The target is a Methionyl/Leucyl tRNA synthetase domain-containing protein from Bacteroidota, possibly a single domain of it.

Target sequence: MKKQIILNVACPVCQKSLMNEEVKINGLPSVELNIRSEENKKGTVYLCAAYECFEHQKDMAVEQGEIVGFCCPSCHSELLTRETCRICDAPMVNLGLKSGGFVKICSRFGCFNHYLSMSDLEAEYHRSHVQ

Starting minibinder: QFNFNLEFNDEDEERLFEAMREFKEEIRRLREQGEGSERLRELERVEREAPLSDMLYAIRNDMSIVEAYELRKAQ

All structures and effects described here come from a prediction model rather than measurement, and may not reflect real binding.

## Round 1: L6N

With L6N, predicted affinity for the target improves greatly. The binder's Leu6, in a loop, simply rests against target Glu52 and Cys53. Asparagine keeps the Glu52 contact and hydrogen-bonds to target Gln4 and the Tyr51 backbone, while binder Glu7 gains a salt bridge to target Lys2. This polar pocket probably suits an amide better than a hydrocarbon. The variant becomes the parent.

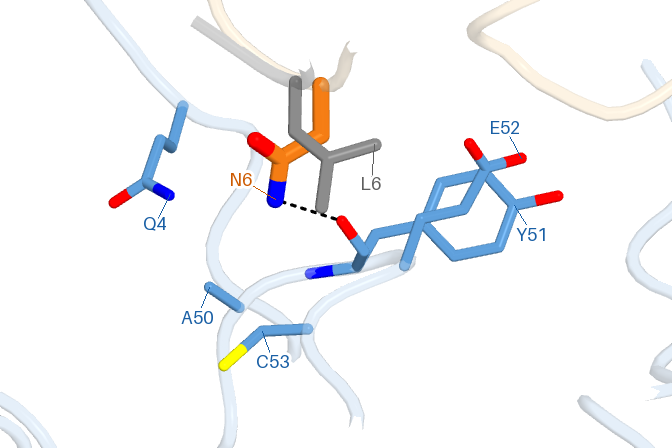
L6N beside target Gln4, Tyr51, Glu52 and Cys53, with the old side chain gray, the new one orange and target residues blue. In every panel, a dashed line is a polar contact in that particular model; the text counts only contacts that most of the models share.

## Round 2: E47Y, P51N, L52E

Together, E47Y, P51N and L52E appear to impair modelled binding severely. The variant cannot be placed reliably, so we have only the parent's contacts to go on. There, binder Glu47 hydrogen-bonds to target Met118 and Ser119, Pro51 is peripheral, and Leu52 lies against target Ile5 and Tyr51. Putting a carboxylate on that hydrophobic patch could be costly.

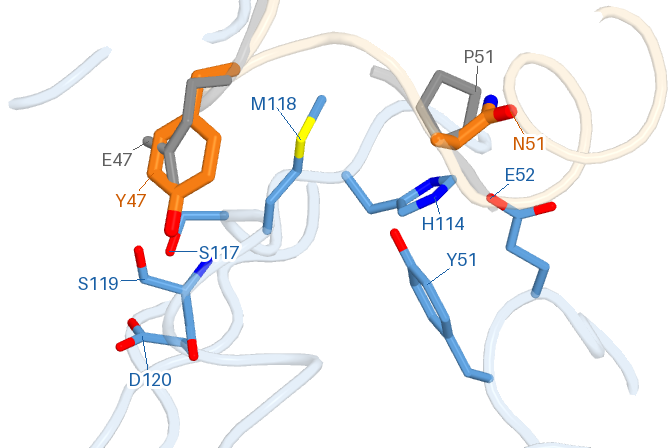
E47Y and P51N, overlaid on the parent's pose, near target Tyr51, His114, Met118 and Ser119.

## Round 3: D10E, R45I, L52F

The predicted affinity of the D10E, R45I, L52F variant is far below the parent's. Lengthening binder Asp10 breaks its salt bridge to target Lys3. Ile45 removes a positive charge near target Arg86 but makes no lasting contact, and binder Phe52 keeps leucine's contacts while reaching target Leu121. The broken bridge is a plausible cause, though it is not tested alone.

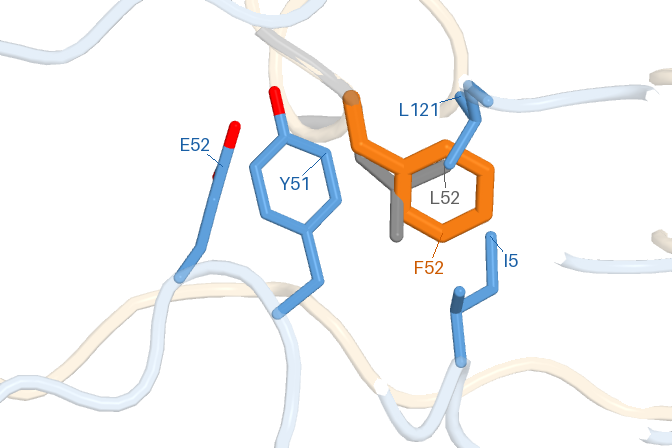
L52F among target Ile5, Tyr51, Glu52 and Leu121.

## Round 4: E7D, F8I, M20V

Next to the parent, the E7D, F8I, M20V variant is expected to bind much worse, and its position on the target is uncertain. In the parent, binder Glu7 pairs with target Lys2, Phe8 nestles among target Lys3, Gln4, Ile5 and Tyr125, and Met20 covers target Met118 and Leu121. Each replacement is smaller and may fall short of its partners.

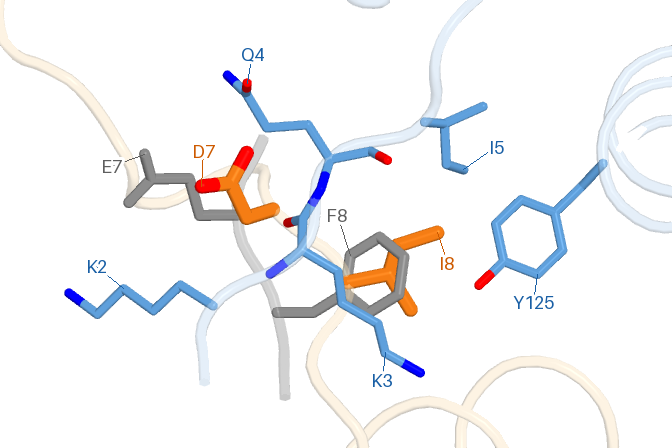
F8I and E7D, overlaid on the parent's pose, with target Lys2 to Ile5 and Tyr125.

## Round 5: E13I

The E13I variant's affinity is estimated to be much lower than the parent's. Binder Glu13, on helix 1, forms a salt bridge with target Lys3 and a hydrogen bond with Tyr125. Isoleucine retains only the packing on Tyr125, and binder Phe4, Glu7 and Leu52 also lose contacts. A bulky, wholly nonpolar side chain may sit poorly between a lysine and a tyrosine hydroxyl.

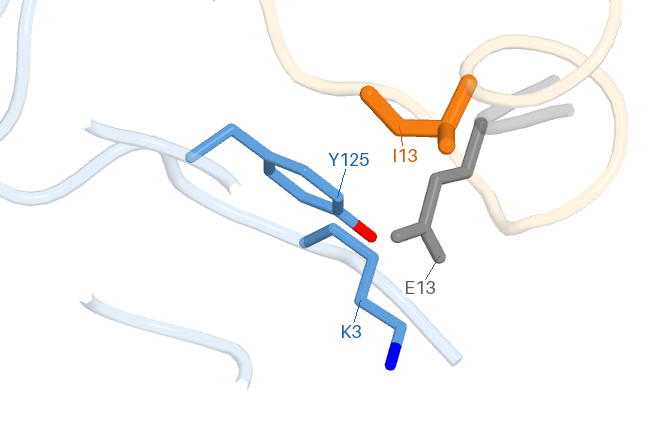
E13I next to target Lys3 and Tyr125.

## Round 6: N6F, E13L, R48L

It would seem that N6F, E13L and R48L leave predicted affinity far lower. No dependable pose emerges. The side chains of Phe6 and Leu13 cannot supply the hydrogen bonds their predecessors make to target Gln4, Tyr51 and Tyr125, which may be the trouble. Binder Arg48 only brushes target Tyr115 to Ser117 in the parent.

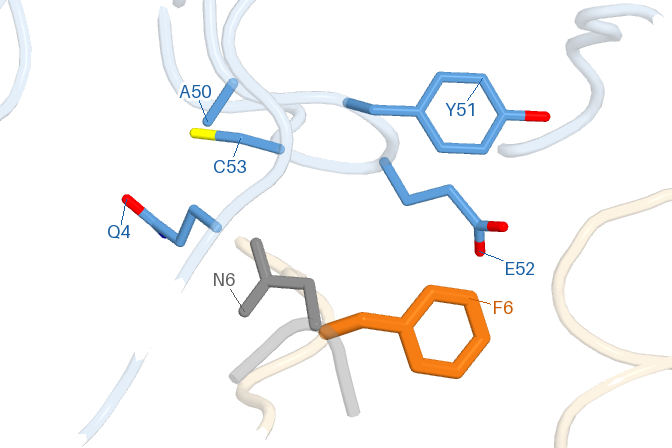
N6F near target Gln4, Tyr51, Glu52 and Cys53.

## Round 7: D10Y, E13K, E47D

With D10Y, E13K and E47D, computed affinity worsens sharply. The binding geometry is unresolved, but the chemistry suggests repulsion: both helix 1 acids that pair with target Lys3 are gone, and a lysine replaces one. The shorter Asp47 may also struggle to reach target Ser119.

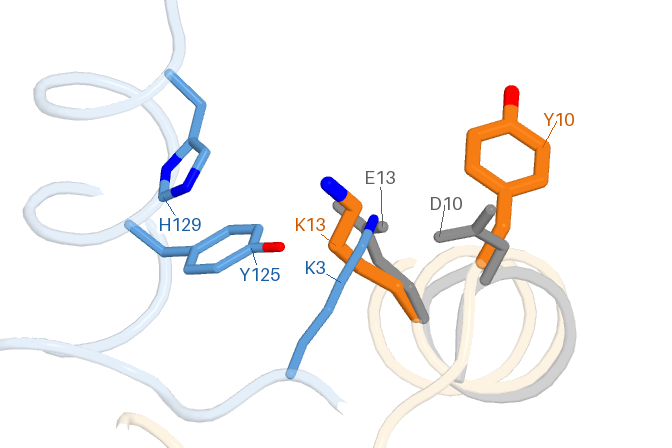
E13K and D10Y, overlaid on the parent's pose, near target Lys3, Tyr125 and His129.

## Round 8: N6D, F8D, K24R

The combination N6D, F8D and K24R appears to weaken predicted binding drastically. The model finds no convincing placement. Asp6 would bring negative charge close to target Glu52, and Asp8 removes the ring that contacts target Ile5 and Tyr125. Arg24 looks milder, since it could in principle preserve lysine's salt bridge to target Glu122.

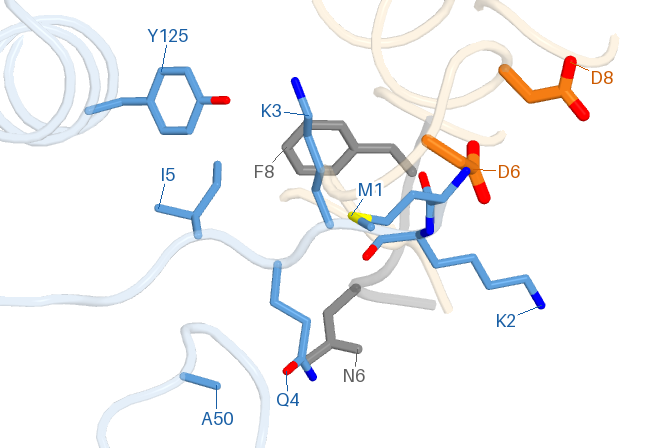
F8D and N6D, overlaid on the parent's pose, with target Lys3, Gln4, Ile5 and Tyr125.

## Round 9: F8M, D10W, P51N

Compared with the parent, the F8M, D10W, P51N variant has much lower modelled affinity. Its pose is too uncertain to read. Methionine may not fill the space of binder Phe8's flat ring, and tryptophan cannot replace Asp10's charge pairing with target Lys3. Binder Pro51 makes little contact, though its rigidity could help shape the loop.

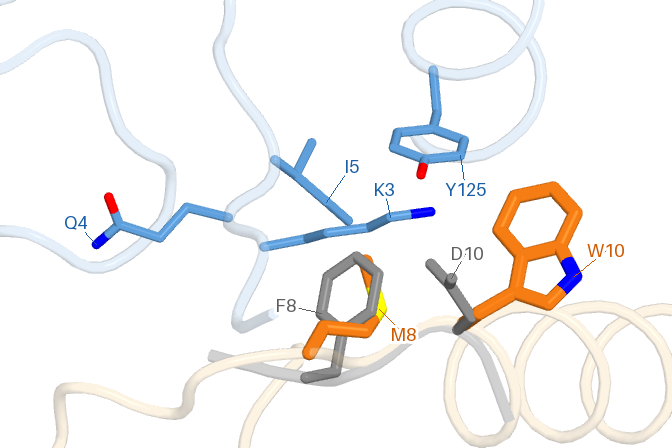
F8M and D10W, overlaid on the parent's pose, by target Lys3, Ile5 and Tyr125.

## Round 10: D10S, F23E, R45N

Next to the parent, the D10S, F23E, R45N variant is predicted to bind far worse. Binder Ser10 only grazes target Lys3, and the bridge from binder Glu7 to target Lys2 disappears. Glu23 still touches target Met118, but a carboxylate is probably a poor substitute for an aromatic ring there. Asn45 moves no lasting contact into place near target Arg86.

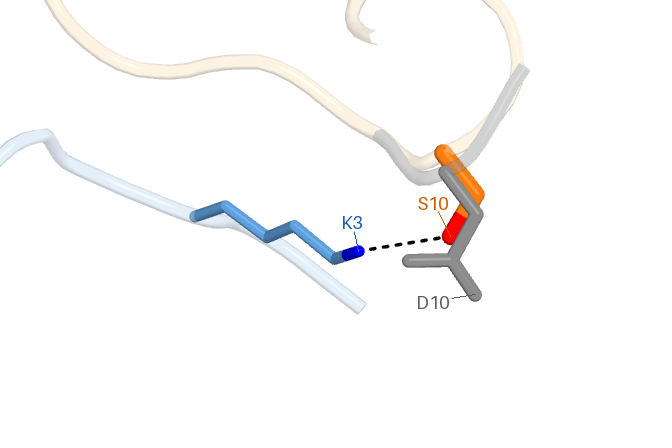
D10S beside target Lys3.

## Round 11: F17I, M20Q, R45Q

Affinity of the F17I, M20Q, R45Q variant is estimated to fall well below the parent's, with no trustworthy pose. Binder Phe17 normally lies against target Glu122 and Tyr125, and Met20 against Met118 and Leu121. Shrinking one and making the other polar may loosen helix 1 from the target's helix. Gln45 removes the positive charge near target Arg86, without rescuing the variant.

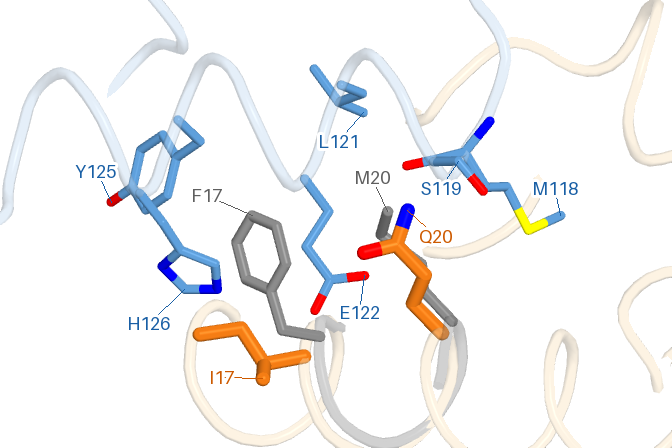
M20Q and F17I, overlaid on the parent's pose, facing target Met118, Leu121, Glu122 and Tyr125.

## Round 12: N5M, F23I, E47H

N5M, F23I and E47H seem to leave predicted affinity lower. Binder position 5 goes from a glancing contact with target Glu52 to none that persists, and Ile23 still meets target Met118. His47 keeps most of glutamate's interactions, but loses the side-chain hydrogen bond to the Met118 backbone. These modest changes do not single out a cause.

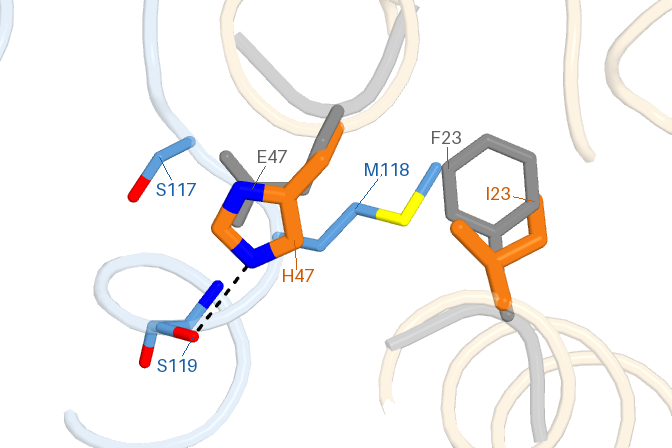
E47H and F23I around target Ser117, Met118 and Ser119.

## Round 13: F4R, N6H, V46M

With F4R, N6H and V46M, predicted affinity improves. Arg4 gives up phenylalanine's packing on target Glu52, Phe54, Phe112 and His114. His6 keeps the hydrogen bond to target Gln4 and touches Cys53, but loses the bond to Tyr51. Met46, like valine, hardly reaches target Met118.

Elsewhere, binder Arg48 pairs backbones with target Ser117, Lys24 hydrogen-bonds to target Ser119 and Arg45 meets target Arg86, while Glu47 loses contacts. The gain may come from this resettling, and no single mutation can be credited. This variant is the new parent.

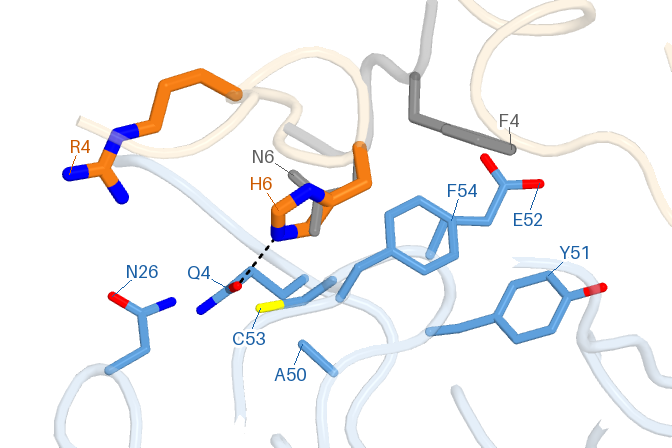
N6H and F4R near target Gln4, Tyr51, Glu52, Cys53 and Phe54.

## Round 14: E7D, E49Q, S53L

E7D, E49Q and S53L appear to impair computed binding. Binder Asp7 hydrogen-bonds to target Gln4, and binder Arg21 finds a salt bridge with target Glu122. However, Gln49 loses the salt bridge to target Arg86, and Leu53 loses serine's side-chain hydrogen bond to target Glu52. Those losses presumably outweigh the gains.

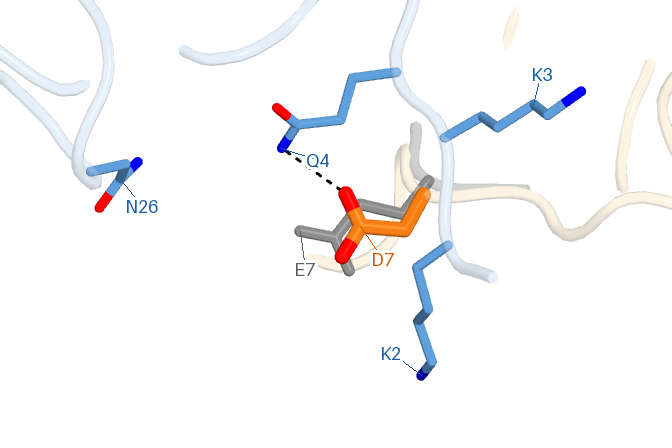
E7D near target Lys2, Lys3 and Gln4.

## Round 15: F2S, M20F, E49L

The modelled affinity of the F2S, M20F, E49L variant is far lower than the parent's. Binder position 2 makes no stable contact either way. Phe20 stays on target Met118 but trades Leu121 for Glu122. Leu49 gains a backbone hydrogen bond to target Tyr51 and forfeits the Arg86 bridge, while binder Arg48 shifts its backbone pairing from target Ser117 to Leu116. Added bulk and lost charge could both contribute.

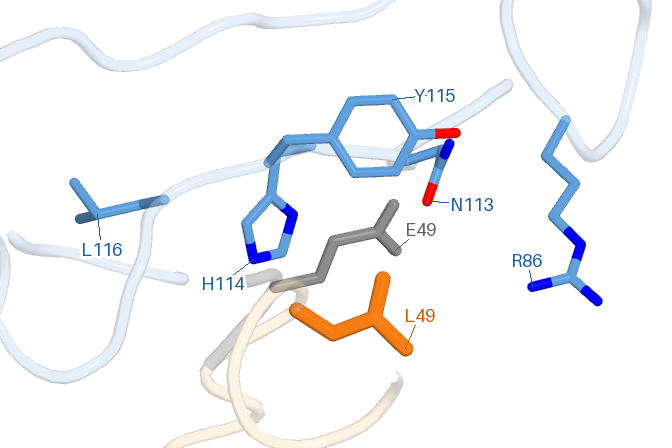
E49L near target Arg86, Tyr115 and Leu116.

## Round 16: H6V, E13H, E47Q

Next to the parent, the H6V, E13H, E47Q variant is expected to bind much more weakly. Val6 leaves the pocket at target Gln4, Glu52 and Cys53, and binder Glu7 and Phe8 also shed contacts. His13 holds target Tyr125 but not Lys3, while Gln47 preserves the backbone pairing with target Met118. The binder's N-terminal loop seems to slip without a polar anchor at position 6.

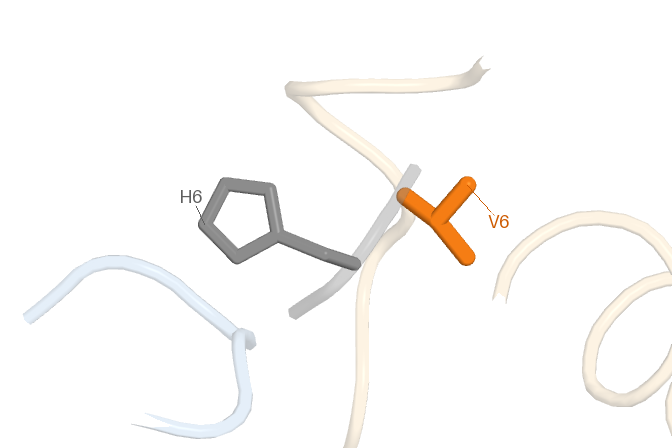
H6V, with the parent laid onto the new pose and no target residue close enough to draw.

## Round 17: R48N, L52F, D62G

The R48N, L52F, D62G variant's affinity is estimated to be far below the parent's. Asn48 keeps the backbone pairing with target Ser117, binder Phe52 adds contacts with target Ile5 and Leu121, and position 62 stays off the interface. The contacts do not explain the drop.

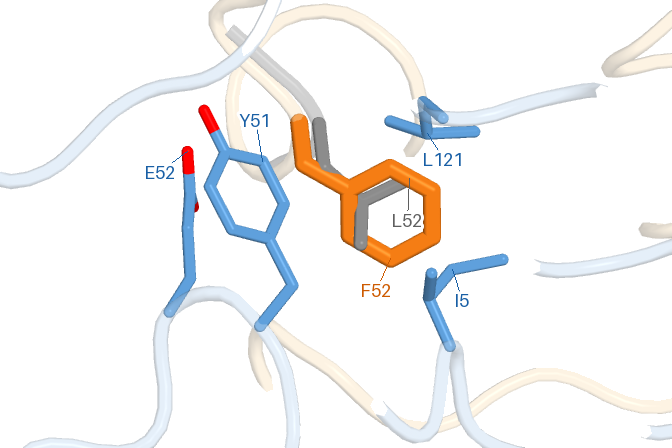
L52F against target Ile5, Tyr51, Glu52 and Leu121.

## Round 18: H6N, E13T, M20I

It would seem that H6N, E13T and M20I leave predicted affinity higher. Asn6 recovers the hydrogen bond to the target's Tyr51 backbone, giving up histidine's contacts. Thr13 keeps only the packing on target Tyr125, so the Lys3 bridge from this position is dispensable here. Ile20 stays on target Met118 and releases Leu121, which binder Leu52 now contacts, while binder Glu47 regains contacts with Met118 and Ser119. Smaller side chains may let the binder seat better, though none is tested alone. All three mutations are kept.

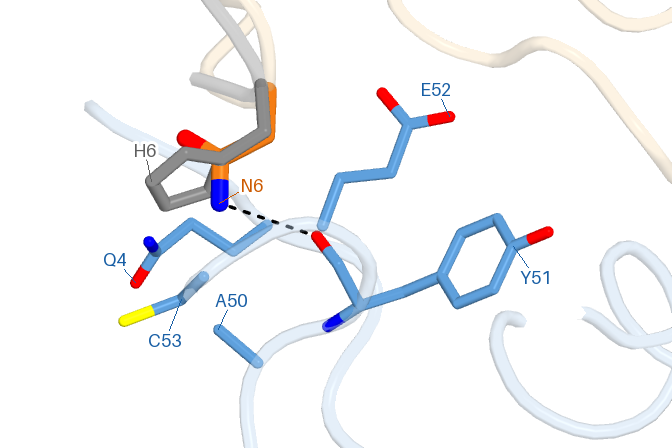
H6N beside target Gln4, Tyr51, Glu52 and Cys53.

## What the target wants

The round 18 variant is the best overall, with a confidently modelled interface and predicted binding far better than the start. It carries F4R, L6N, E13T, M20I and V46M.

Final sequence: QFNRNNEFNDEDTERLFEAIREFKEEIRRLREQGEGSERLRELERMEREAPLSDMLYAIRNDMSIVEAYELRKAQ

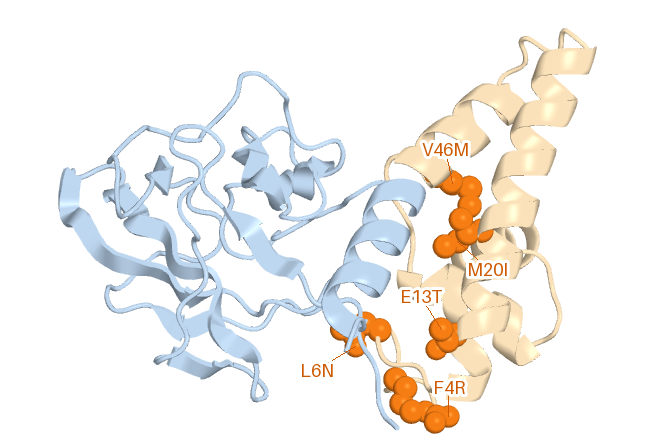
The final complex, with the target pale blue, the binder pale orange and side chains that differ from the start as orange spheres.

The predictions favor a neutral, polar side chain at binder position 6, with asparagine the best supported. They favor hydrophobic cover for the target's helix: binder Phe8 and Phe17 at Tyr125, Ile20, Phe23 and Met55 around Met118, and Leu52 against Tyr51 and Leu121. Acids at binder positions 7, 10 and 49 pair with target Lys2, Lys3 and Arg86. Binder residues 47, 48 and 50 bond backbone to backbone with target Leu116 to Met118, and glutamate remains the preferred side chain at 47. Position 13 accommodates glutamate or a small, polar threonine.

The predictions disfavor hydrophobic residues at binder position 6, isoleucine at 13, replacing Phe8, Asp10 or Glu49, and putting charge on the hydrophobic patches. Phenylalanine at 52 adds contacts yet appears only in poorer variants, as do replacements of Arg45, despite its like charge with target Arg86. Only L6N and E13I are tested singly, so the other preferences are inferences from combined mutations.